# Fitting a minibinder to a Sphingomonas DUF559 protein

The target, a DUF559 domain-containing protein from Sphingomonas: MLKGNGRSYRRAKRLRREMTLPEVLLWQAVRGRDGEKWRKQHPAGPYILDFYCDAVRLCVEIDGEMHAHGTAPAADARRDAWLAAEGVATLRIPAVEVLNNLDGLVMWIGEVVAERRRDIRGG

The starting binder, 94 residues long: QLSIKLELQDMADDFDYDETVEGLPEEEQDKAVFRLAELEDQVYYADDAEEAVKAFAKYMKFAKEIMNPDNKELLKLYEKKKKQLKKLAKEAKQ

Here is the predicted structure of the unmutated complex.
């Protein structure tokens, strides 16, 4: 299981109480679904993962604000590389897609989880 | 069983780490945060409601041991969650 540091644990706890609308919607839709155990605002080293499923080492990140785009590609690359070294794959989802197609995203996330679970079990 | 586990997770999230550890010497606060986080993980990763109840009880016990006794609002939160835990523990056995 991924571990944070003192600062990331404290910050993650605050963020769980300050989630944005897309984050709340996705959390309520995935928590406890199909027997999967998800974490929200999960500390991993110096980072905080929006949603994390440890069983299949999958991180789901909601990218940007609804009207904002543009990312810091170098910072995303460092974060993704650090996670990949820990065996964690990252799915990045635009906030507007959460708002516009929540049901489809939840089904797709479930398919990704199922595929990764088969691979881990020796598929 | 699932609704009890989810409720216990939400109850754990109601405790703020900074507030809970503020009464400890600064050099001890991070260790206490790591322990709270470890116990919170046991609530989230519990396999059934009874396991989640036991994990949350451990979380509550540790939080009570370390919290500043002069923090009335945190003590009120603790007592509220203790009552909720007793109710959920009874339901988990049904």
């Amino acid at each position: 299981m991924l571990k944070g540091n003192g600062r990331s644990y404290r910050r993650a706890k605050r963020l769980r109480r300050e989630m944005t609308l897309p984050e709340v919607l996705l959390w309520q839709a995935v928590r406890g679904r199909d027997g999967e155990k998800w974490r929200k605002q999960h500390p991993a080293g110096p980072y905080i993962l929006d949603f994390y499923c440890d069983a299949v080492r999958l991180c789901v990140e909601i990218d940007g604000e609804m009207h904002a785009h543009g990312t810091a590609p170098a910072a995303d690359a460092r974060r993704d590389a650090w996670l990949a070294a820990e065996g964690v794959a990252t799915l990045r989802i635009p906030a507007v897609e959460v708002l516009n197609n929540l049901d489809g995203l939840v089904m797709w996330i479930g398919e990704v989880v199922a595929e990764r679970r088969r691979d881990i079990r020796g598929g | 069983q699932l609704s009890i586990k989810l409720e216990l997770q939400d109850m754990a999230d109601d405790f703020d780490y900074d507030e809970t550890v503020e009464g400890l010497p600064e050099e001890e606060q991070d260790k206490a945060v790591f322990r709270l986080a470890e116990l919170e993980d046991q609530v989230y990763y519990a396999d059934d409601a009874e396991e989640a109840v036991k994990a949350f009880a451990k979380y509550m016990k540790f939080a009570k041991e370390i919290m500043n006794p002069d923090n009335k609002e945190l003590l009120k939160l603790y007592e509220k969650k203790k009552k909720q835990l007793k109710k959920l523990a009874k339901e988990a056995k049904q």

The site is rich in positive charge. The target's helices contribute Gly6, Tyr9, Arg10, Lys13, Arg14, Arg16, Arg17 and Trp27, while its loops supply Lys3, Arg31, Lys37, Arg39 and Lys40, among others. Every structure and effect described here comes from computer prediction, not measurement.

Each design makes one swap in the binder and is compared with the reference, the best design so far.

## The loop and helix facing target Lys13

What does p.Asp16Leu do in the binder's first loop? Predicted affinity increases sharply. Asp16 forms a salt bridge with target Arg17, whereas leucine lies against target Lys13, Arg14 and Arg17, and binder Phe15 gains a backbone hydrogen bond to that lysine. Lysine and arginine carry their charges on long hydrocarbon stems, and covering those stems seems worth more here than pairing charges. This design becomes the reference.

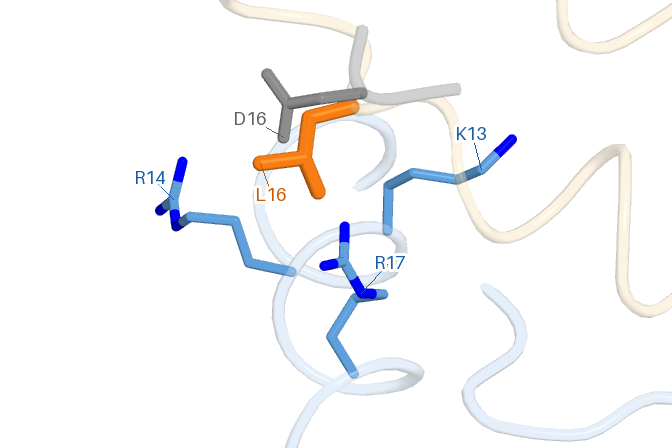
The p.Asp16Leu swap beside target Lys13, Arg14 and Arg17, with the old side chain in gray, the new one in orange and target residues in blue. In every panel, a dashed line is a polar contact in that particular model; a bond that most other predictions lack is treated as absent in the text.

How does p.Tyr17Arg fare next door, in helix 2? The design is predicted to bind far more weakly. The tyrosine rests on target Tyr9, Arg10 and Lys13. Its replacement gives up that packing and brings a positive charge near the target's Arg17, probably adding repulsion. The backbone hydrogen bond from binder Phe15 also goes.

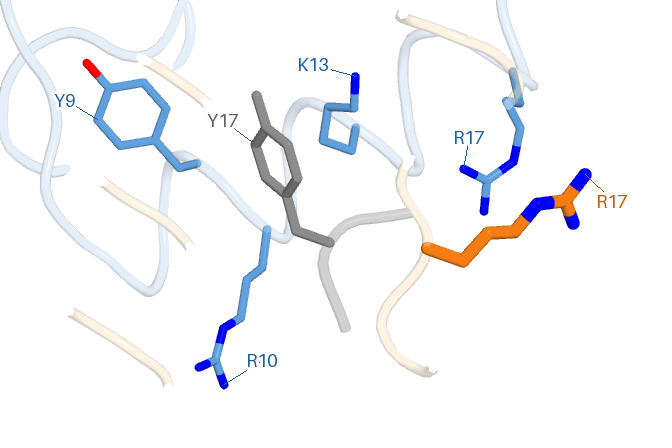
The p.Tyr17Arg swap with target Tyr9, Arg10, Lys13 and Arg17.

What happens with p.Leu16Ser? Predicted affinity decreases. Where leucine covers target Lys13, Arg14 and Arg17, serine makes no lasting contact, and binder Phe15 again loses its hydrogen bond. Serine is probably too short and polar for this surface, so Leu16 stays.

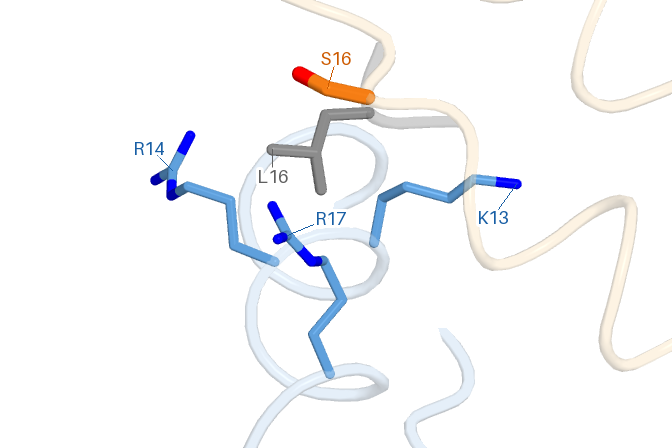
The p.Leu16Ser swap with target Lys13, Arg14 and Arg17.

## Charged partners along the site

And p.Gln9Glu, in helix 1? The binder is predicted to bind more tightly. A hydrogen bond to target Arg31 becomes a salt bridge, although binder Tyr45 loses a backbone hydrogen bond to target Lys37. Glutamate has nearly the shape of glutamine, so the added charge is the likely benefit. Glu9 joins Leu16 in the reference.

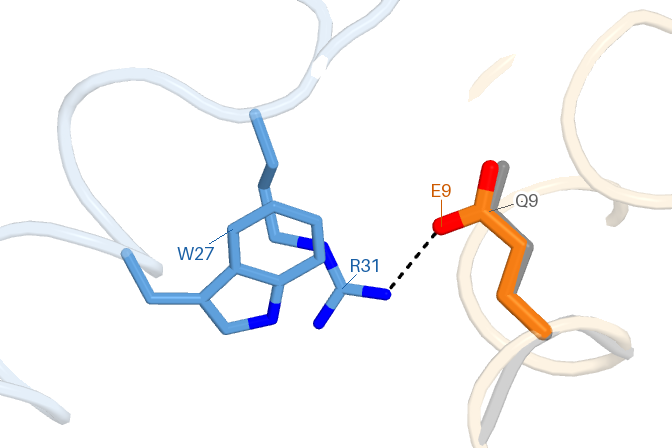
The p.Gln9Glu swap with target Trp27 and Arg31.

What does p.Leu16Asp do on this background? Predicted affinity drops steeply. The salt bridge to target Arg17 returns, but at the cost of packing on target Lys13 and Arg14, and binder Val33 slips off target Tyr9. Together, the three residues tried here suggest that position 16 needs nonpolar bulk, even among positive neighbors.

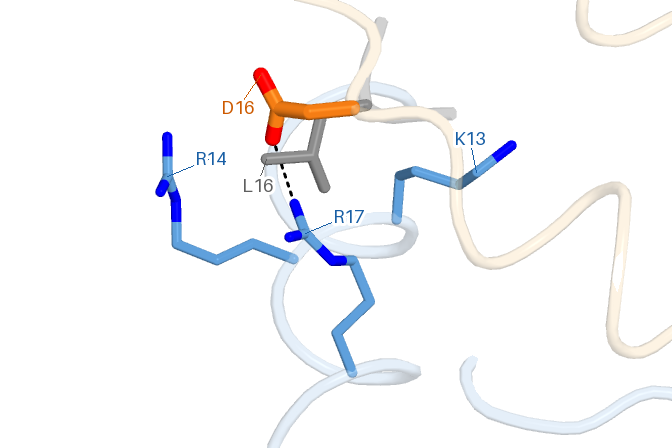
The p.Leu16Asp swap with target Lys13, Arg14 and Arg17.

Does p.Asp13Glu change anything in helix 1? Predicted affinity is about the same. In this reference, aspartate pairs with target Arg16 and Lys40. The longer glutamate pairs with and lies against target Lys13 and Arg16, while the binder's Phe15 hydrogen bond and its Asp41 bridge to target Lys3 disappear. Gains and losses may cancel, and Asp13 is kept.

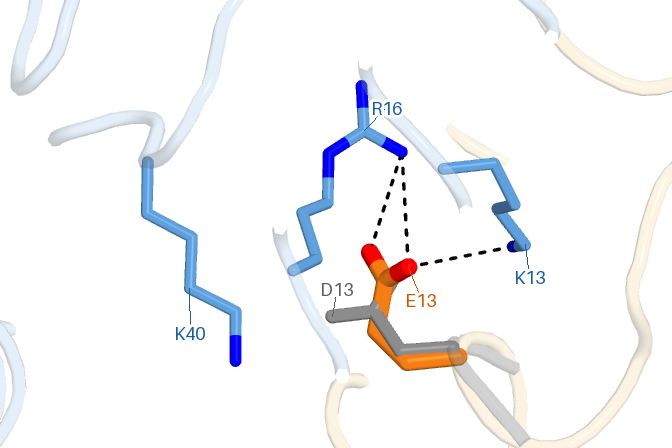
The p.Asp13Glu swap with target Lys13, Arg16 and Lys40.

## Helix 3 and the pocket of residues around target Tyr9

What comes of p.Glu40Leu, in helix 3? The design is predicted to bind much more weakly. Glu40 forms salt bridges with target Lys13 and Arg16, which leucine cannot do. The new model is too uncertain to place the leucine, so the lost charge is only a plausible explanation.

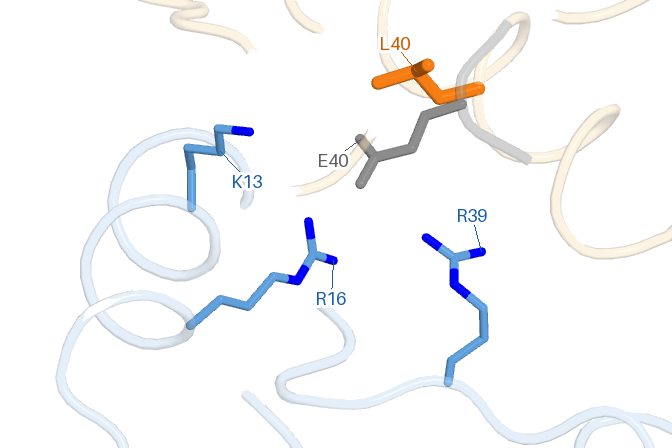
The p.Glu40Leu swap with target Lys13, Arg16 and Arg39.

How about p.Phe34Ala, earlier in the same helix? A large decrease in affinity is predicted. The phenylalanine ring spreads across target Asn5, Gly6 and Tyr9, while alanine only grazes the tyrosine. Glycine has no side chain, leaving room for a ring to sit close to the target helix, and a methyl group probably cannot fill that space.

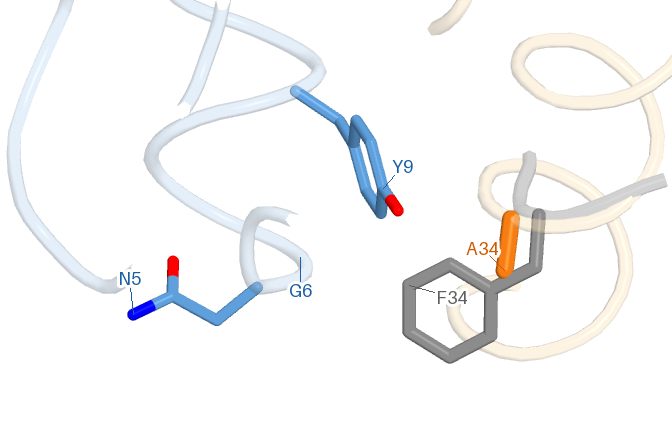
The p.Phe34Ala swap with target Asn5, Gly6 and Tyr9.

What is the effect of p.Val21Tyr, in helix 2? Predicted affinity falls a long way. Valine hardly reaches target Arg10, whereas tyrosine packs against it and adds a hydrogen bond. However, binder Tyr17 loses its own contact with that arginine. The new ring may disturb a better arrangement, a reminder that extra contacts need not help.

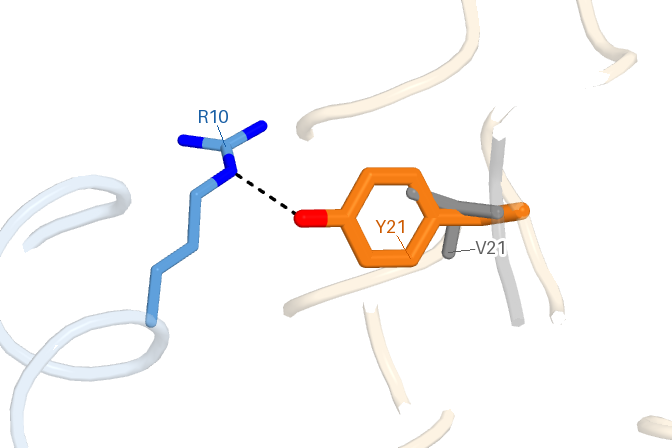
The p.Val21Tyr swap with target Arg10.

## Helix 4 and the contact with target Arg31

What does p.Met60Leu do in helix 4? Predicted affinity increases. Neither residue has a persistent contact with the target, though binder Glu19 gains a salt bridge to target Arg14. Leucine might subtly adjust the binder's fold, but the contacts do not establish a cause. Leu60 is carried into the reference.

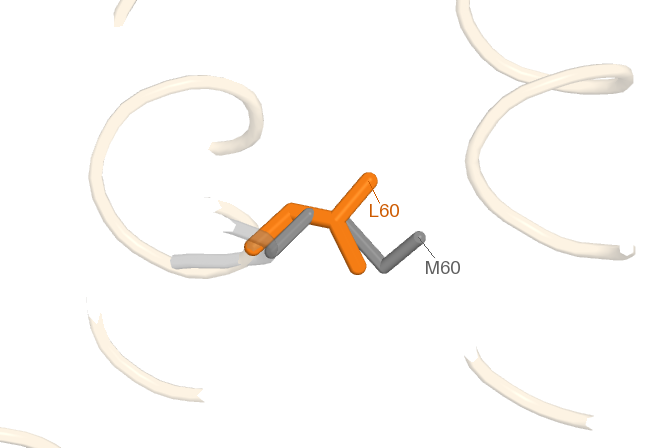
The p.Met60Leu swap, with no target residue near enough to be drawn.

Does p.Leu6Glu matter, back in helix 1? Predicted affinity is essentially unchanged. Both residues lie against target Arg31 and hydrogen-bond to it through the backbone. The new charge forms no salt bridge, so simply placing an acid near an arginine appears insufficient. Leu6 remains.

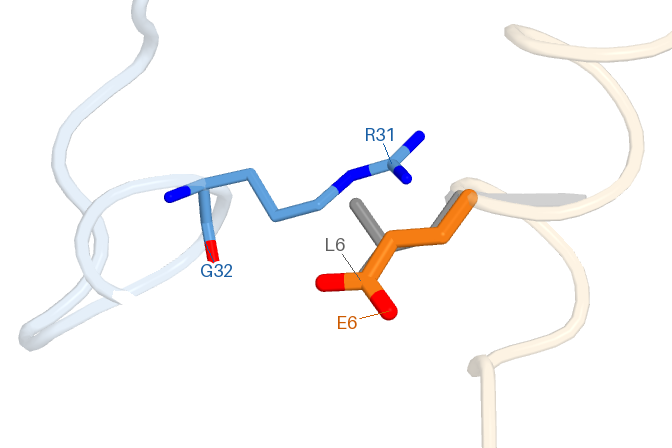
The p.Leu6Glu swap with target Arg31 and Gly32.

## Around target Arg39

Where does p.Glu40Val lead? The binder is predicted to bind far more weakly. In this reference, Glu40 bridges to target Lys13, Arg16 and Arg39, while valine merely brushes Arg39. Elsewhere, binder Leu16 and Glu19 lose target Arg14, and the contacts around target Lys37 rearrange. As with leucine, the likely problem is leaving a cluster of positive charges without its acid.

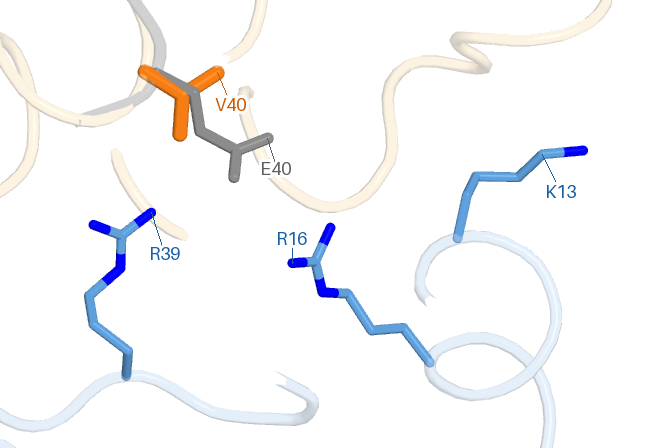
The p.Glu40Val swap with target Lys13, Arg16 and Arg39.

What about the neighboring p.Asp41Asn? Predicted affinity decreases. Salt bridges to target Lys3 and Arg39 give way to a hydrogen bond with Arg39, and binder Glu19 loses its bridge to target Arg14. Because asparagine keeps almost the same shape, the charge itself seems to matter, mirroring the result at binder position 9.

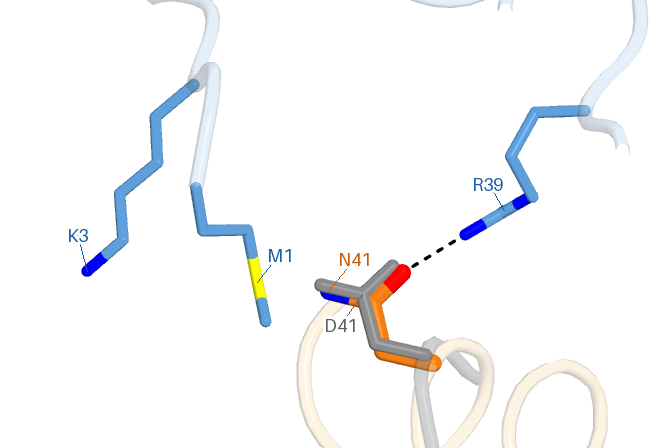
The p.Asp41Asn swap with target Met1, Lys3 and Arg39.

## Helix 1 and the adjoining loop

How does the loop respond to p.Phe15Gln? Predicted affinity decreases greatly. Phe15 touches the target through a backbone hydrogen bond to Lys13, and glutamine keeps no stable contact. Binder Leu16 also comes away from target Lys13 and Arg14, and binder Tyr17 from target Tyr9. The ring may therefore hold the loop in a shape that lets its neighbors pack.

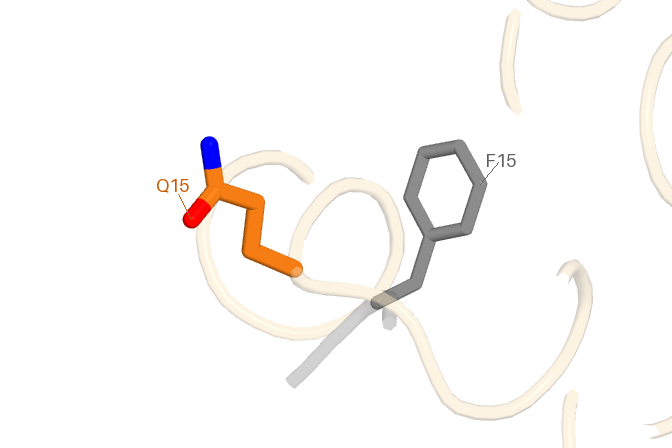
The p.Phe15Gln swap, with no target residue near enough to be drawn.

What follows from p.Asp13Gly? Much weaker binding is predicted. Here aspartate pairs with target Lys13, Arg16 and Lys40, while glycine makes only glancing contact with target Lys13 and Arg17. Binder Glu19, Glu40 and Asp41 lose salt bridges too. Since glutamate is tolerated, the position probably needs an acid, though glycine may also loosen the helix.

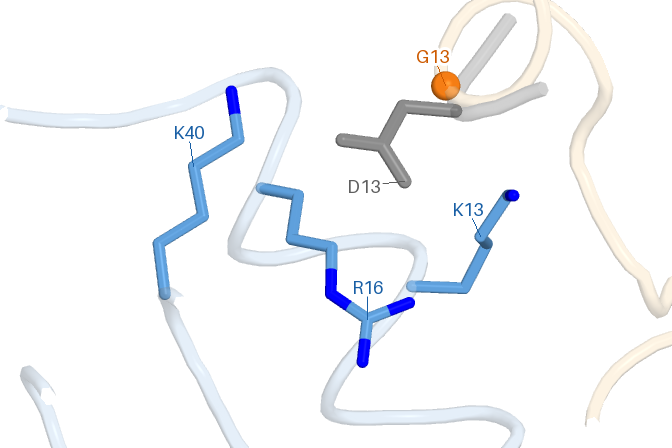
The p.Asp13Gly swap with target Lys13, Arg16 and Lys40.

And p.Leu6Gly, earlier in that helix? Predicted affinity holds about level. The leucine's packing on target Arg31 is lost, but the backbone hydrogen bond survives and binder Leu2 now rests against the arginine. As the glutamate swap also suggests, this side chain seems to matter little. The reference keeps Leu6.

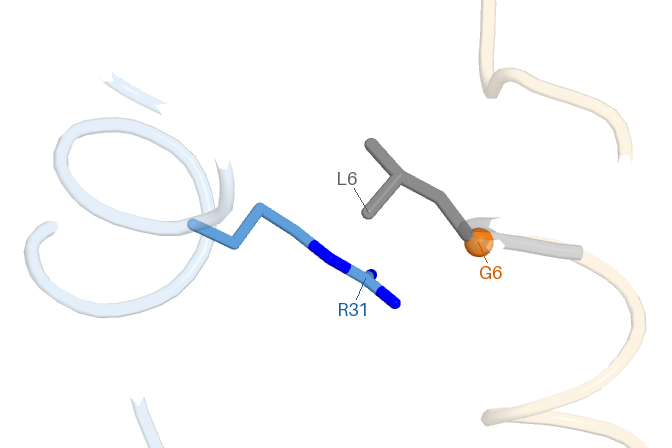
The p.Leu6Gly swap with target Arg31.

## What the target wants

The best design overall combines p.Gln9Glu, p.Asp16Leu and p.Met60Leu. It has a confidently modelled interface and is predicted to bind far more tightly than the starting binder.

Its sequence: QLSIKLELEDMADDFLYDETVEGLPEEEQDKAVFRLAELEDQVYYADDAEEAVKAFAKYLKFAKEIMNPDNKELLKLYEKKKKQLKKLAKEAKQ

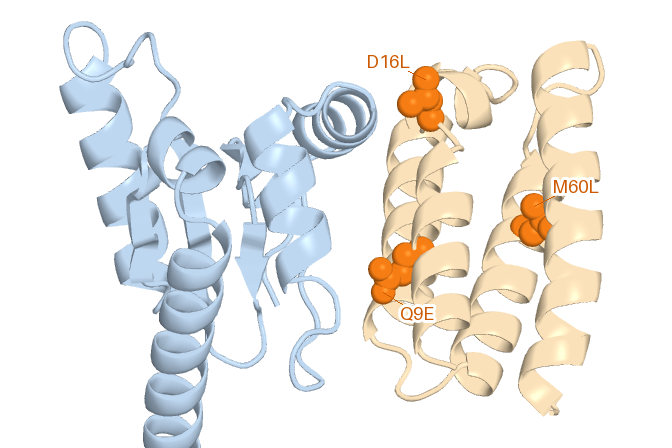
The whole final complex, with the target in pale blue, the binder in pale orange and side chains that differ from the start as orange spheres.

The predictions favor acids where they can pair directly with the target's positive charges. On the binder, that means Glu9 facing target Arg31, Asp or Glu at 13 facing target Arg16, Glu40 among target Lys13, Arg16 and Arg39, and Asp41 by target Lys3 and Arg39.

They also favor nonpolar and aromatic packing among those charges: binder Leu16 across the stems of target Lys13, Arg14 and Arg17, binder Tyr17 on target Tyr9, Arg10 and Lys13, and binder Phe34 over target Asn5, Gly6 and Tyr9. Binder Phe15 and Leu60 appear to help indirectly, while position 6 tolerates very different residues.

The changes to avoid, according to these models, are removing the key acids, shrinking Phe34, replacing Phe15 with glutamine, and placing arginine at 17 or tyrosine at 21. Above all, a positive surface does not call for acids everywhere: at binder position 16, predicted affinity is much higher with leucine than with a salt bridge.